# Fitting an antibody to a DUF3168 domain

The surface this antibody Fv covers is mostly helical: two stretches of helix, a short loop and a few strand residues, mixing hydrophobic side chains with charged ones. It belongs to a DUF3168 domain-containing protein from Anaerotignum. The structures and binding effects described here may be plausible, but all are computed rather than measured.

Target sequence: MLQNDLYQLLAKTGLDVYFYQTEEPVSPPYVVYLRDGTASWGSDDRNFIRKDSYIVEFYSVKQDAENQGKIETLLDSAGINYTTVESYLQDEGLYMVAFYFDIVRKV

Starting antibody: VH: EVQLVESGAEVKKPGSSVKVSCKASGDTFSDNVYSWVRQAPGQGLEWMGGIVVILGYTNYAQKFQGRVTITADESTSTAYMELSSLRSEDTAVYYCARYEFFLTGSGGLTIAMGVWGQGTTVTVSS VL: QSALTQPASVSGSLGQSVTISCTGSSSDVGSFIPLSWYQQHPGKAPNLMIYDTNRASGVSNRFSGSKSGNTASLTISGLQAEDEADYYCSSLAKGKGWVFGGGTKLTVL

Here is the predicted structure of the unmutated complex.
Amino acid sequence: MLQNDLYQLLAKTGLDVYFYQTEEPVSPPYVVYLRDGTASWGSDDRNFIRKDSYIVEFYSVKQDAENQGKIETLLDSAGINYTTVESYLQDEGLYMVAFYFDIVRKV
Amino acid sequence: EVQLVESGAEVKKPGSSVKVSCKASGDTFSDNVYSWVRQAPGQGLEWMGGIVVILGYTNYAQKFQGRVTITADESTSTAYMELSSLRSEDTAVYYCARYEFFLTGSGGLTIAMGVWGQGTTVTVSS
Amino acid sequence: QSALTQPASVSGSLGQSVTISCTGSSSDVGSFIPLSWYQQHPGKAPNLMIYDTNRASGVSNRFSGSKSGNTASLTISGLQAEDEADYYCSSLAKGKGWVFGGGTKLTVL
């Protein structure tokens, strides 16, 4: 579990941030993040490449471009390229914007 | 209070490399984003690139892509910038800076380079 | 780097006001693009003065920032001798990272 890897960075948005899932109850708007997968490969003992795939989920009662924009600004400032998927979660009564990005680094 | 202290001045020959350090004190180093900005004599400021420390993720200005490497050492709270294949036009003062994140009055987020090192003079002469 | 256009120099007399402009494209300057102003005295590191339209902590209220269209402005009122410095705007341009204007030398007469 890499809860601390991204938590403090996301907290700079001023939004409530949770790793993996929320404890109940949580009032929107809020952010949930997780690492969706990790891939590693290398050509020798000292040149491993690691790719970590992240999902950052933004939850709100209404469409909330202002708070969504905070996350976008944060990721843009870091030069992180991301894609988004937007959903309305009927059972929860919430909008969700999921940000997907990969971090590739030499270990 | 956060302070960024850079390594000392360097004199280099063309074709060599230089590695400048930036030690953060009074800071939660791993939680922050650091960047490098240079200034040639009598010239303006020029952003080179930055690093998201906790992710180990770097982003470089197109002009420096392929010649610059920015790294961070969390154990010493120190960021590094290495510039290779030096030329005389690389003579400059090299600053490290830390991003500051600001919540605006309208509930938005904005960003600026809020904390600066004192600068490292690199002279490239034949 | 994309051009953020600043005047090369401006001048004003003690007690007067001056305005320094910073103009770019909509991807370099706009209401949603972070933009900041820095003051640099000779031999010193830059110092953050304005982020978007807000003063940085400890900065005199004589300094103010504004944005309209693709132009940001730094206004310094009640000019004092210590305001003589170089001033830079910088923005987090879409797809480019940070870009700086060419800088403006302020002379206090």

H: and L: mark the antibody's heavy and light chains, each numbered sequentially, and unprefixed residues belong to the target. Each variant is built from and compared with the incumbent, the best design so far.

## H:L55A/H:F101L

H:Leu55 in CDR-H2 rests against Leu6, Tyr54 and Ile103, while H:Phe101 in CDR-H3 lies against Lys12 and Leu74. What happens when both shrink?

Result: The variant is predicted to bind far worse, and it cannot be placed reliably on the target. Lost hydrophobic packing is a likely cause, though neither replacement can be blamed alone.

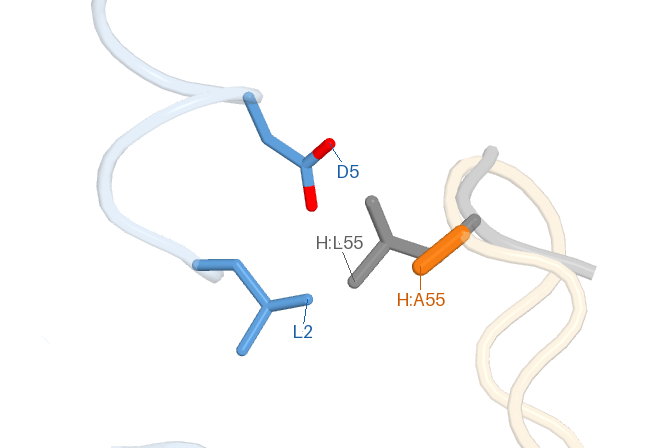
H:L55A near Leu2 and Asp5, with the old binder overlaid on the new pose, the old side chain gray, the new one orange and target residues blue. The close-ups each come from a single predicted structure, whose polar contacts are dashed; the description keeps to bonds found in a majority of the models.

## H:D31Y/H:V33L

In CDR-H1, H:Asp31 contacts Gln8 and H:Val33 just grazes Leu9. How do an aromatic ring and a longer aliphatic side chain fare here?

Result: The pair comes out ahead in the prediction and becomes the incumbent. H:Tyr31 keeps the Gln8 contact and hydrogen-bonds to Lys12 through its backbone, while H:Leu33 reaches Ala78. Nearby, H:Val52 gains Leu9, H:Leu55 trades its Leu6 contact for a backbone hydrogen bond to Arg105, and H:Tyr99 lets go of Ser77. Fuller packing against the helices may explain the gain, but the two replacements cannot be credited separately.

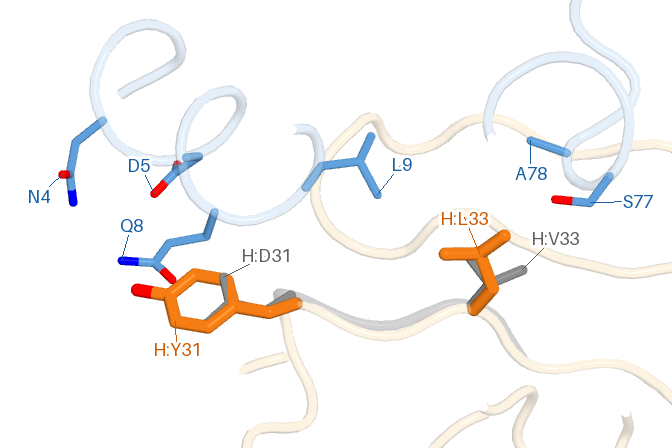
H:D31Y/H:V33L with Gln8, Leu9, Ser77 and Ala78.

## H:I54Y/H:G56W

H:Ile54 sits against Asp5, and H:Gly56 is only in glancing contact with Arg105. What do two aromatic side chains do for CDR-H2?

Result: They are predicted to weaken binding. H:Trp56 does lie against Arg105, but H:Tyr54 merely brushes Gln3, Asn4 and Asp5. H:Leu55 loses its bond to Arg105 and H:Val52 loses Leu9, suggesting that the added bulk unseats the loop.

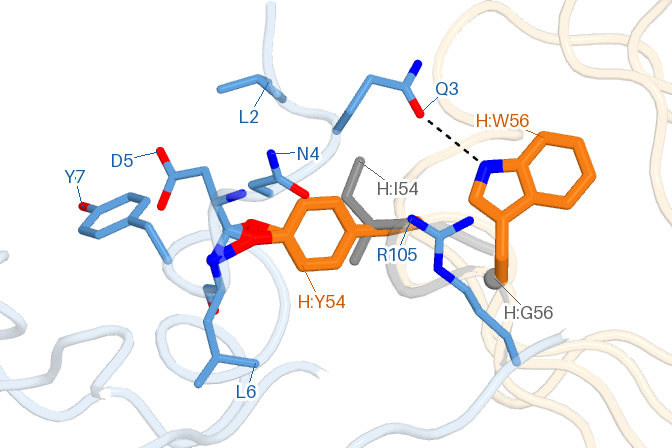
H:I54Y/H:G56W with Gln3, Asn4, Asp5 and Arg105.

## H:V52M

H:Val52 in CDR-H2 touches both Leu9 and Ala78, bridging the two helices. How does a longer, more flexible methionine compare?

Result: It scores below the incumbent. H:Met52 keeps Leu9 but gives up Ala78, which H:Tyr57 now contacts. The compact, branched valine probably fits this space more closely.

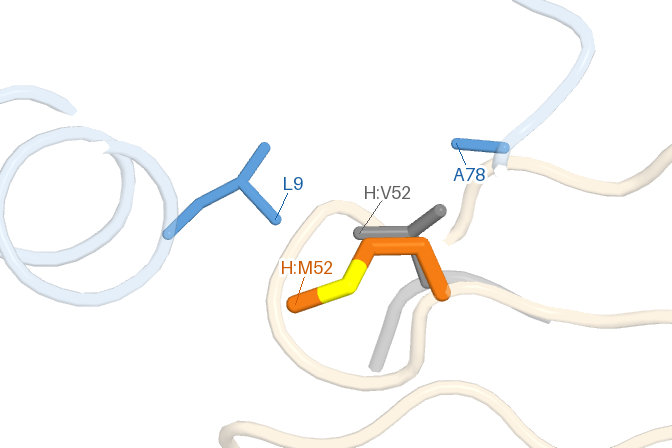
H:V52M beside Leu9 and Ala78.

## H:G108T/L:L92V

H:Gly108 in CDR-H3 skims Glu66 and Lys70, and L:Leu92 in CDR-L3 leans on Asp76. Does enlarging one and trimming the other matter?

Result: Predicted binding is essentially unchanged, so the incumbent stays. H:Thr108 only grazes Glu66, and L:Val92 shifts to Ser77. Contacts also appear from H:Leu55 to Leu6, H:Leu103 to Lys70 and L:Ile33 to Thr73, a reminder that extra contacts need not improve a design.

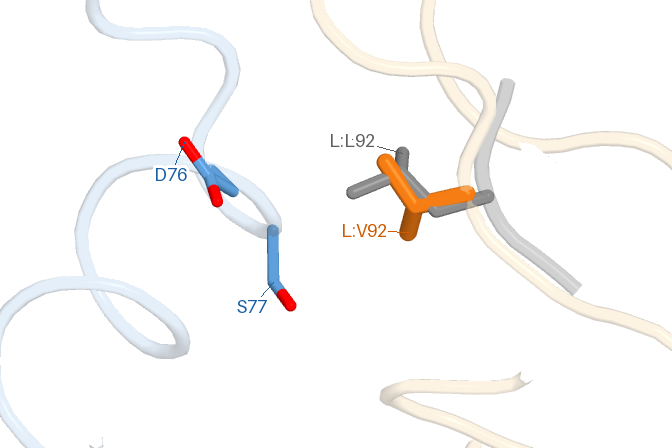
L:L92V beside Asp76 and Ser77.

## H:V52F/H:S106R

H:Val52 spans Leu9 and Ala78, while H:Ser106 in CDR-H3 hardly reaches Glu66. What comes of a ring at the first site and a positive charge at the second?

Result: This variant is predicted to bind much more weakly. H:Phe52 holds only Leu9, H:Arg106 forms no salt bridge with Glu66, and H:Tyr31 loses its bond to Lys12. Crowding at H:52 would agree with the methionine result, although the arginine may contribute.

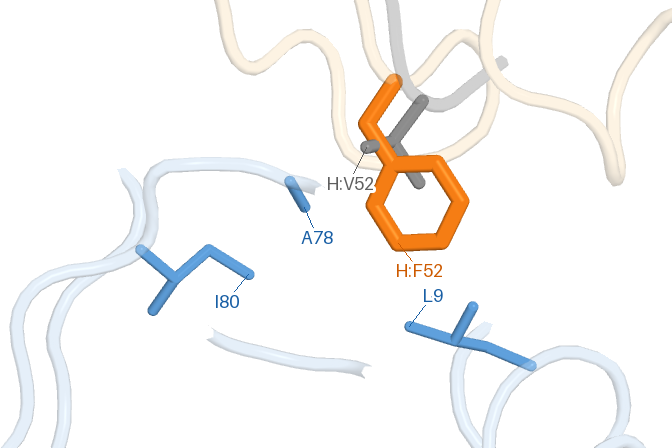
H:V52F with Leu9, Ala78 and Ile80.

## H:G107Q

The backbone of H:Gly107 in CDR-H3 hydrogen-bonds to Lys70. What does a polar side chain change?

Result: Glutamine comes out behind in the prediction. The bond disappears, and H:Gln107 finds no lasting contact in its place. Glycine allows backbone angles that other residues disfavor, and the loop may need them to meet Lys70.

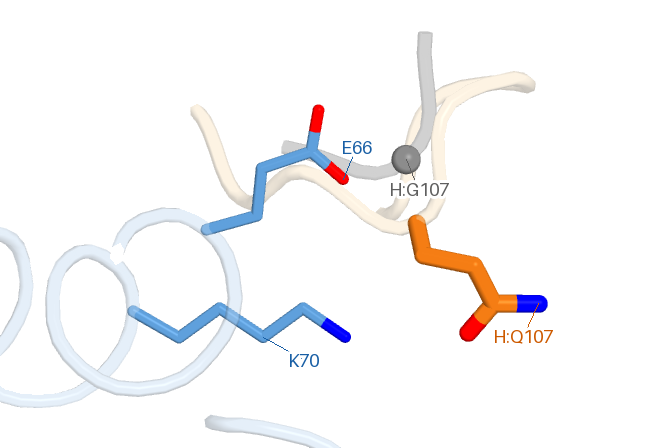
H:G107Q near Glu66 and Lys70.

## H:F101Q

The ring of H:Phe101 covers Lys12 and Leu74. Glutamine offers less nonpolar surface but can form hydrogen bonds, so how does the exchange play out?

Result: It scores far below the incumbent. H:Gln101 touches and hydrogen-bonds to Lys12 but leaves Leu74, and H:Val52 loses Leu9. H:Leu109 and H:Ile111 pick up Leu74, yet neither this nor the new bond seems to make up for the ring's hydrophobic packing.

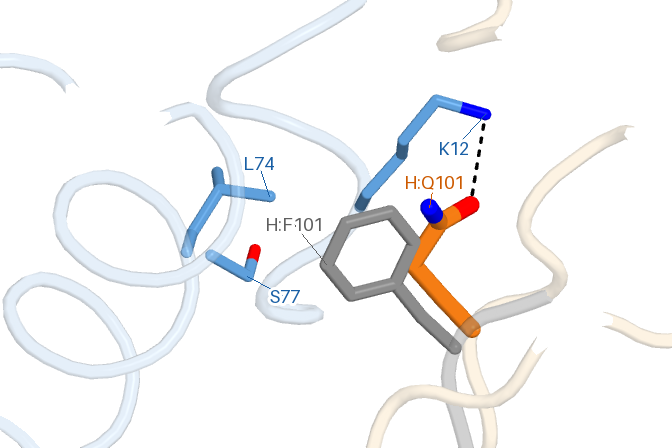
H:F101Q with Lys12, Leu74 and Ser77.

## H:L103I

H:Leu103 in CDR-H3 sits at the rim of the interface, lightly brushing Thr13 and Lys70. Does moving its branch point toward the backbone make a difference?

Result: Isoleucine is predicted to strengthen binding and is carried forward. H:Ile103 has no persistent target contact, so the contacts do not explain the gain. An effect on loop shape is one possibility.

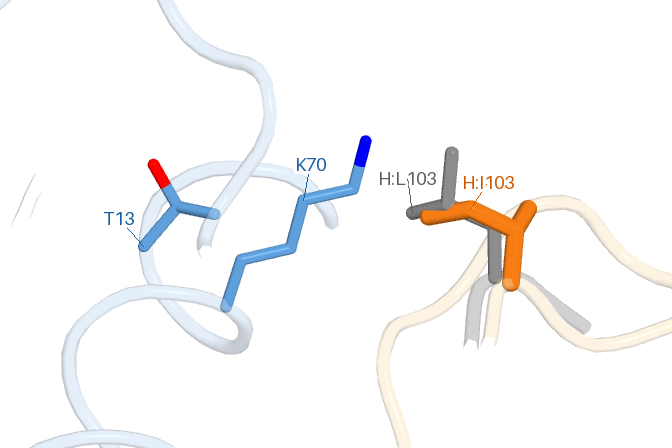
H:L103I near Thr13 and Lys70.

## H:T104P

Next door, H:Thr104 has no regular partner on the target. How does CDR-H3 respond to a rigid proline?

Result: The variant is predicted to bind worse. H:Pro104 also stays off the target, but L:Trp98 loses its packing and hydrogen bond at Ser77, and H:Leu55 its bond to Arg105. Other contacts form at Gln8 and Ser77. Proline may reshape the loop enough to shift how the antibody sits.

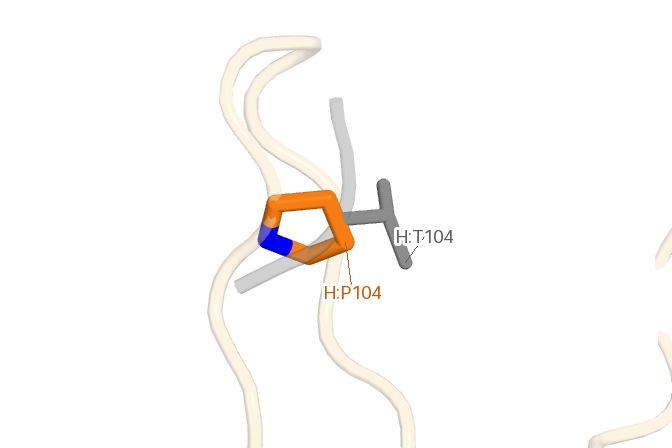
H:T104P, with no target residue close enough to draw.

## H:N59I

H:Asn59 in CDR-H2 rests on Gly79 in the target's loop. Would a hydrophobic residue of similar size suit this spot?

Result: Isoleucine comes out far behind in the prediction. With no dependable bound arrangement, the contacts cannot say why. The site may need a polar side chain, or lack room for branching near the backbone.

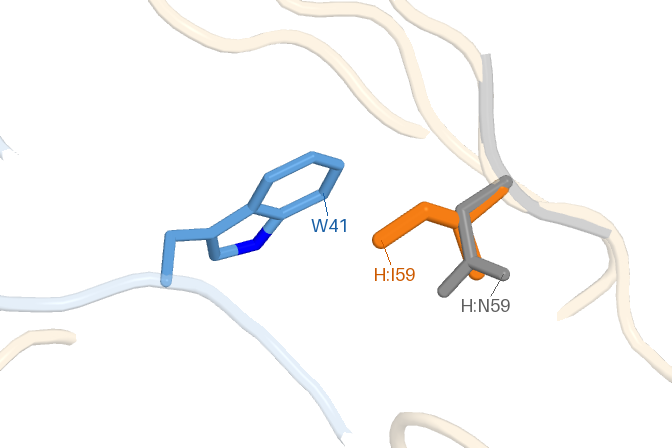
H:N59I near Trp41, with the old binder overlaid on the new pose.

## H:I111V

H:Ile111 in CDR-H3 contacts Ser77. What is the effect of shortening it by one carbon?

Result: The variant is predicted to bind more tightly and takes over as incumbent. H:Val111 still contacts Ser77, leaving no obvious explanation. Perhaps the smaller residue makes that contact with less crowding.

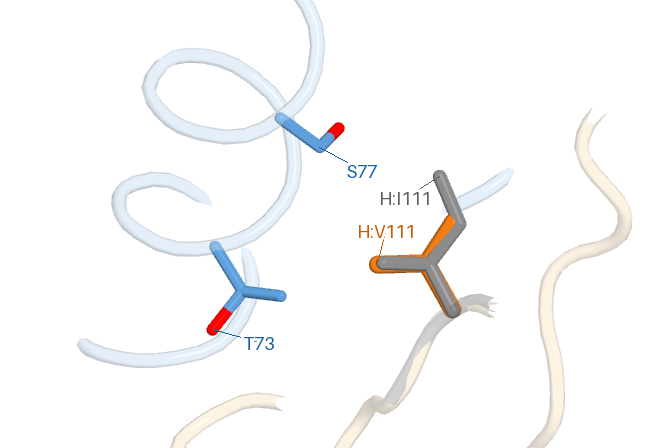
H:I111V beside Thr73 and Ser77.

## H:Y57I/H:F101W

H:Tyr57 in CDR-H2 lies across Gly79, Ile80 and Ile103 and hydrogen-bonds to the Gly79 backbone. H:Phe101 meets Lys12 and Leu74. What if the first ring is removed and the second enlarged?

Result: Together the replacements are predicted to weaken binding. H:Ile57 keeps both isoleucine contacts but loses Gly79 entirely, while H:Trp101 retains its partners. H:Leu55 gains Asp5, but contacts with Leu9 and Ser77 drop away. The missing tyrosine hydrogen bond is a plausible cause, as is tryptophan's bulk.

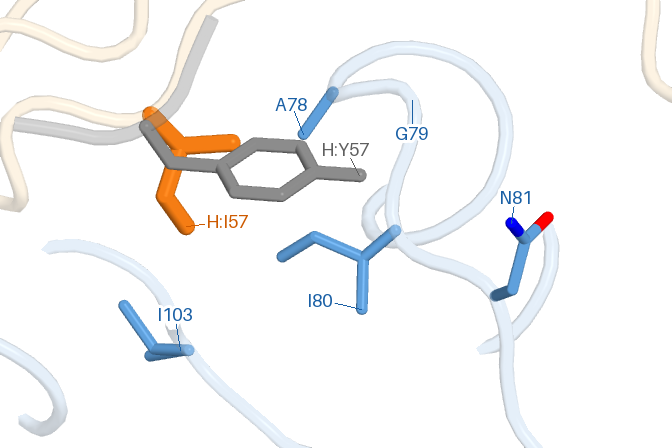
H:Y57I with Gly79, Ile80 and Ile103.

## H:L33H

H:Leu33 in CDR-H1 touches Lys12 and Ala78. How does a polar ring do in its place?

Result: Histidine scores below the incumbent. It keeps Lys12 but not Ala78, while H:Asn32 loses its hydrogen bond to Lys12, H:Val52 loses Leu9 and H:Leu55 loses Ile103. New CDR-H3 contacts with Ser77 and Glu66 apparently do not compensate. An aliphatic side chain likely suits the methyl group of Ala78 better.

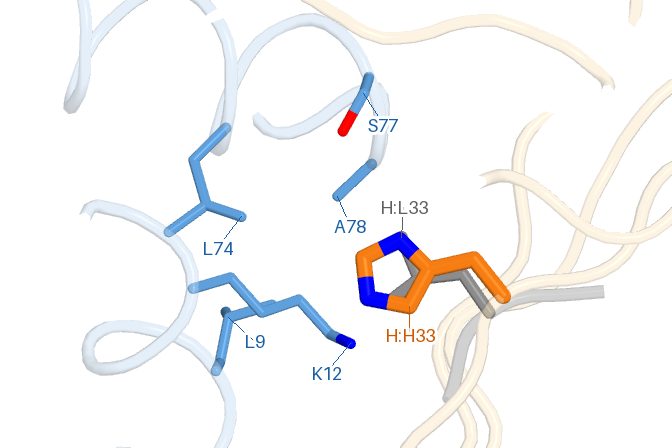
H:L33H with Leu9, Lys12, Ser77 and Ala78.

## The best design: H:D31Y/H:V33L/H:L103I/H:I111V

With these replacements, the antibody is predicted to bind far better than the starting design, and its interface is modelled with confidence.

Final antibody: VH: EVQLVESGAEVKKPGSSVKVSCKASGDTFSYNLYSWVRQAPGQGLEWMGGIVVILGYTNYAQKFQGRVTITADESTSTAYMELSSLRSEDTAVYYCARYEFFITGSGGLTVAMGVWGQGTTVTVSS VL: QSALTQPASVSGSLGQSVTISCTGSSSDVGSFIPLSWYQQHPGKAPNLMIYDTNRASGVSNRFSGSKSGNTASLTISGLQAEDEADYYCSSLAKGKGWVFGGGTKLTVL

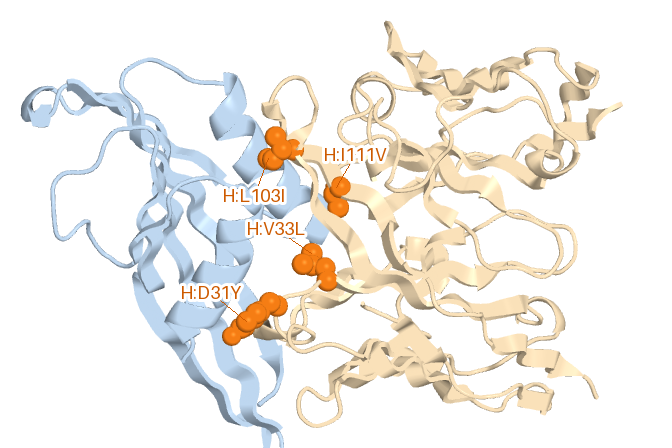
The final complex, with the target pale blue, the binder pale orange and the changed side chains as orange spheres.

## What this target wants

The predictions favor closely fitted hydrophobic side chains against the helices: H:Val52 across Leu9 and Ala78, H:Leu33 on Lys12 and Ala78, and H:Phe101 over Lys12 and Leu74. H:Tyr31 covers Gln8, though its benefit is seen only alongside H:Leu33. In CDR-H3, they prefer valine at H:111 and isoleucine at H:103, for reasons the contacts leave open.

Polar contacts surround this packing. H:Asn32 and the H:Tyr31 backbone hold Lys12, the H:Gly107 backbone meets Lys70, and H:Tyr57 and H:Asn59 engage Gly79. The light chain adds a salt bridge from L:Lys94 to Asp76 and a hydrogen bond from L:Trp98 to the Ser77 backbone, though no variant replaces either residue.

The predictions argue against larger side chains at H:52, polar replacements at H:33 and H:101, isoleucine at H:59, paired aromatics at H:54 and H:56, and restricting the CDR-H3 backbone at H:104 or H:107.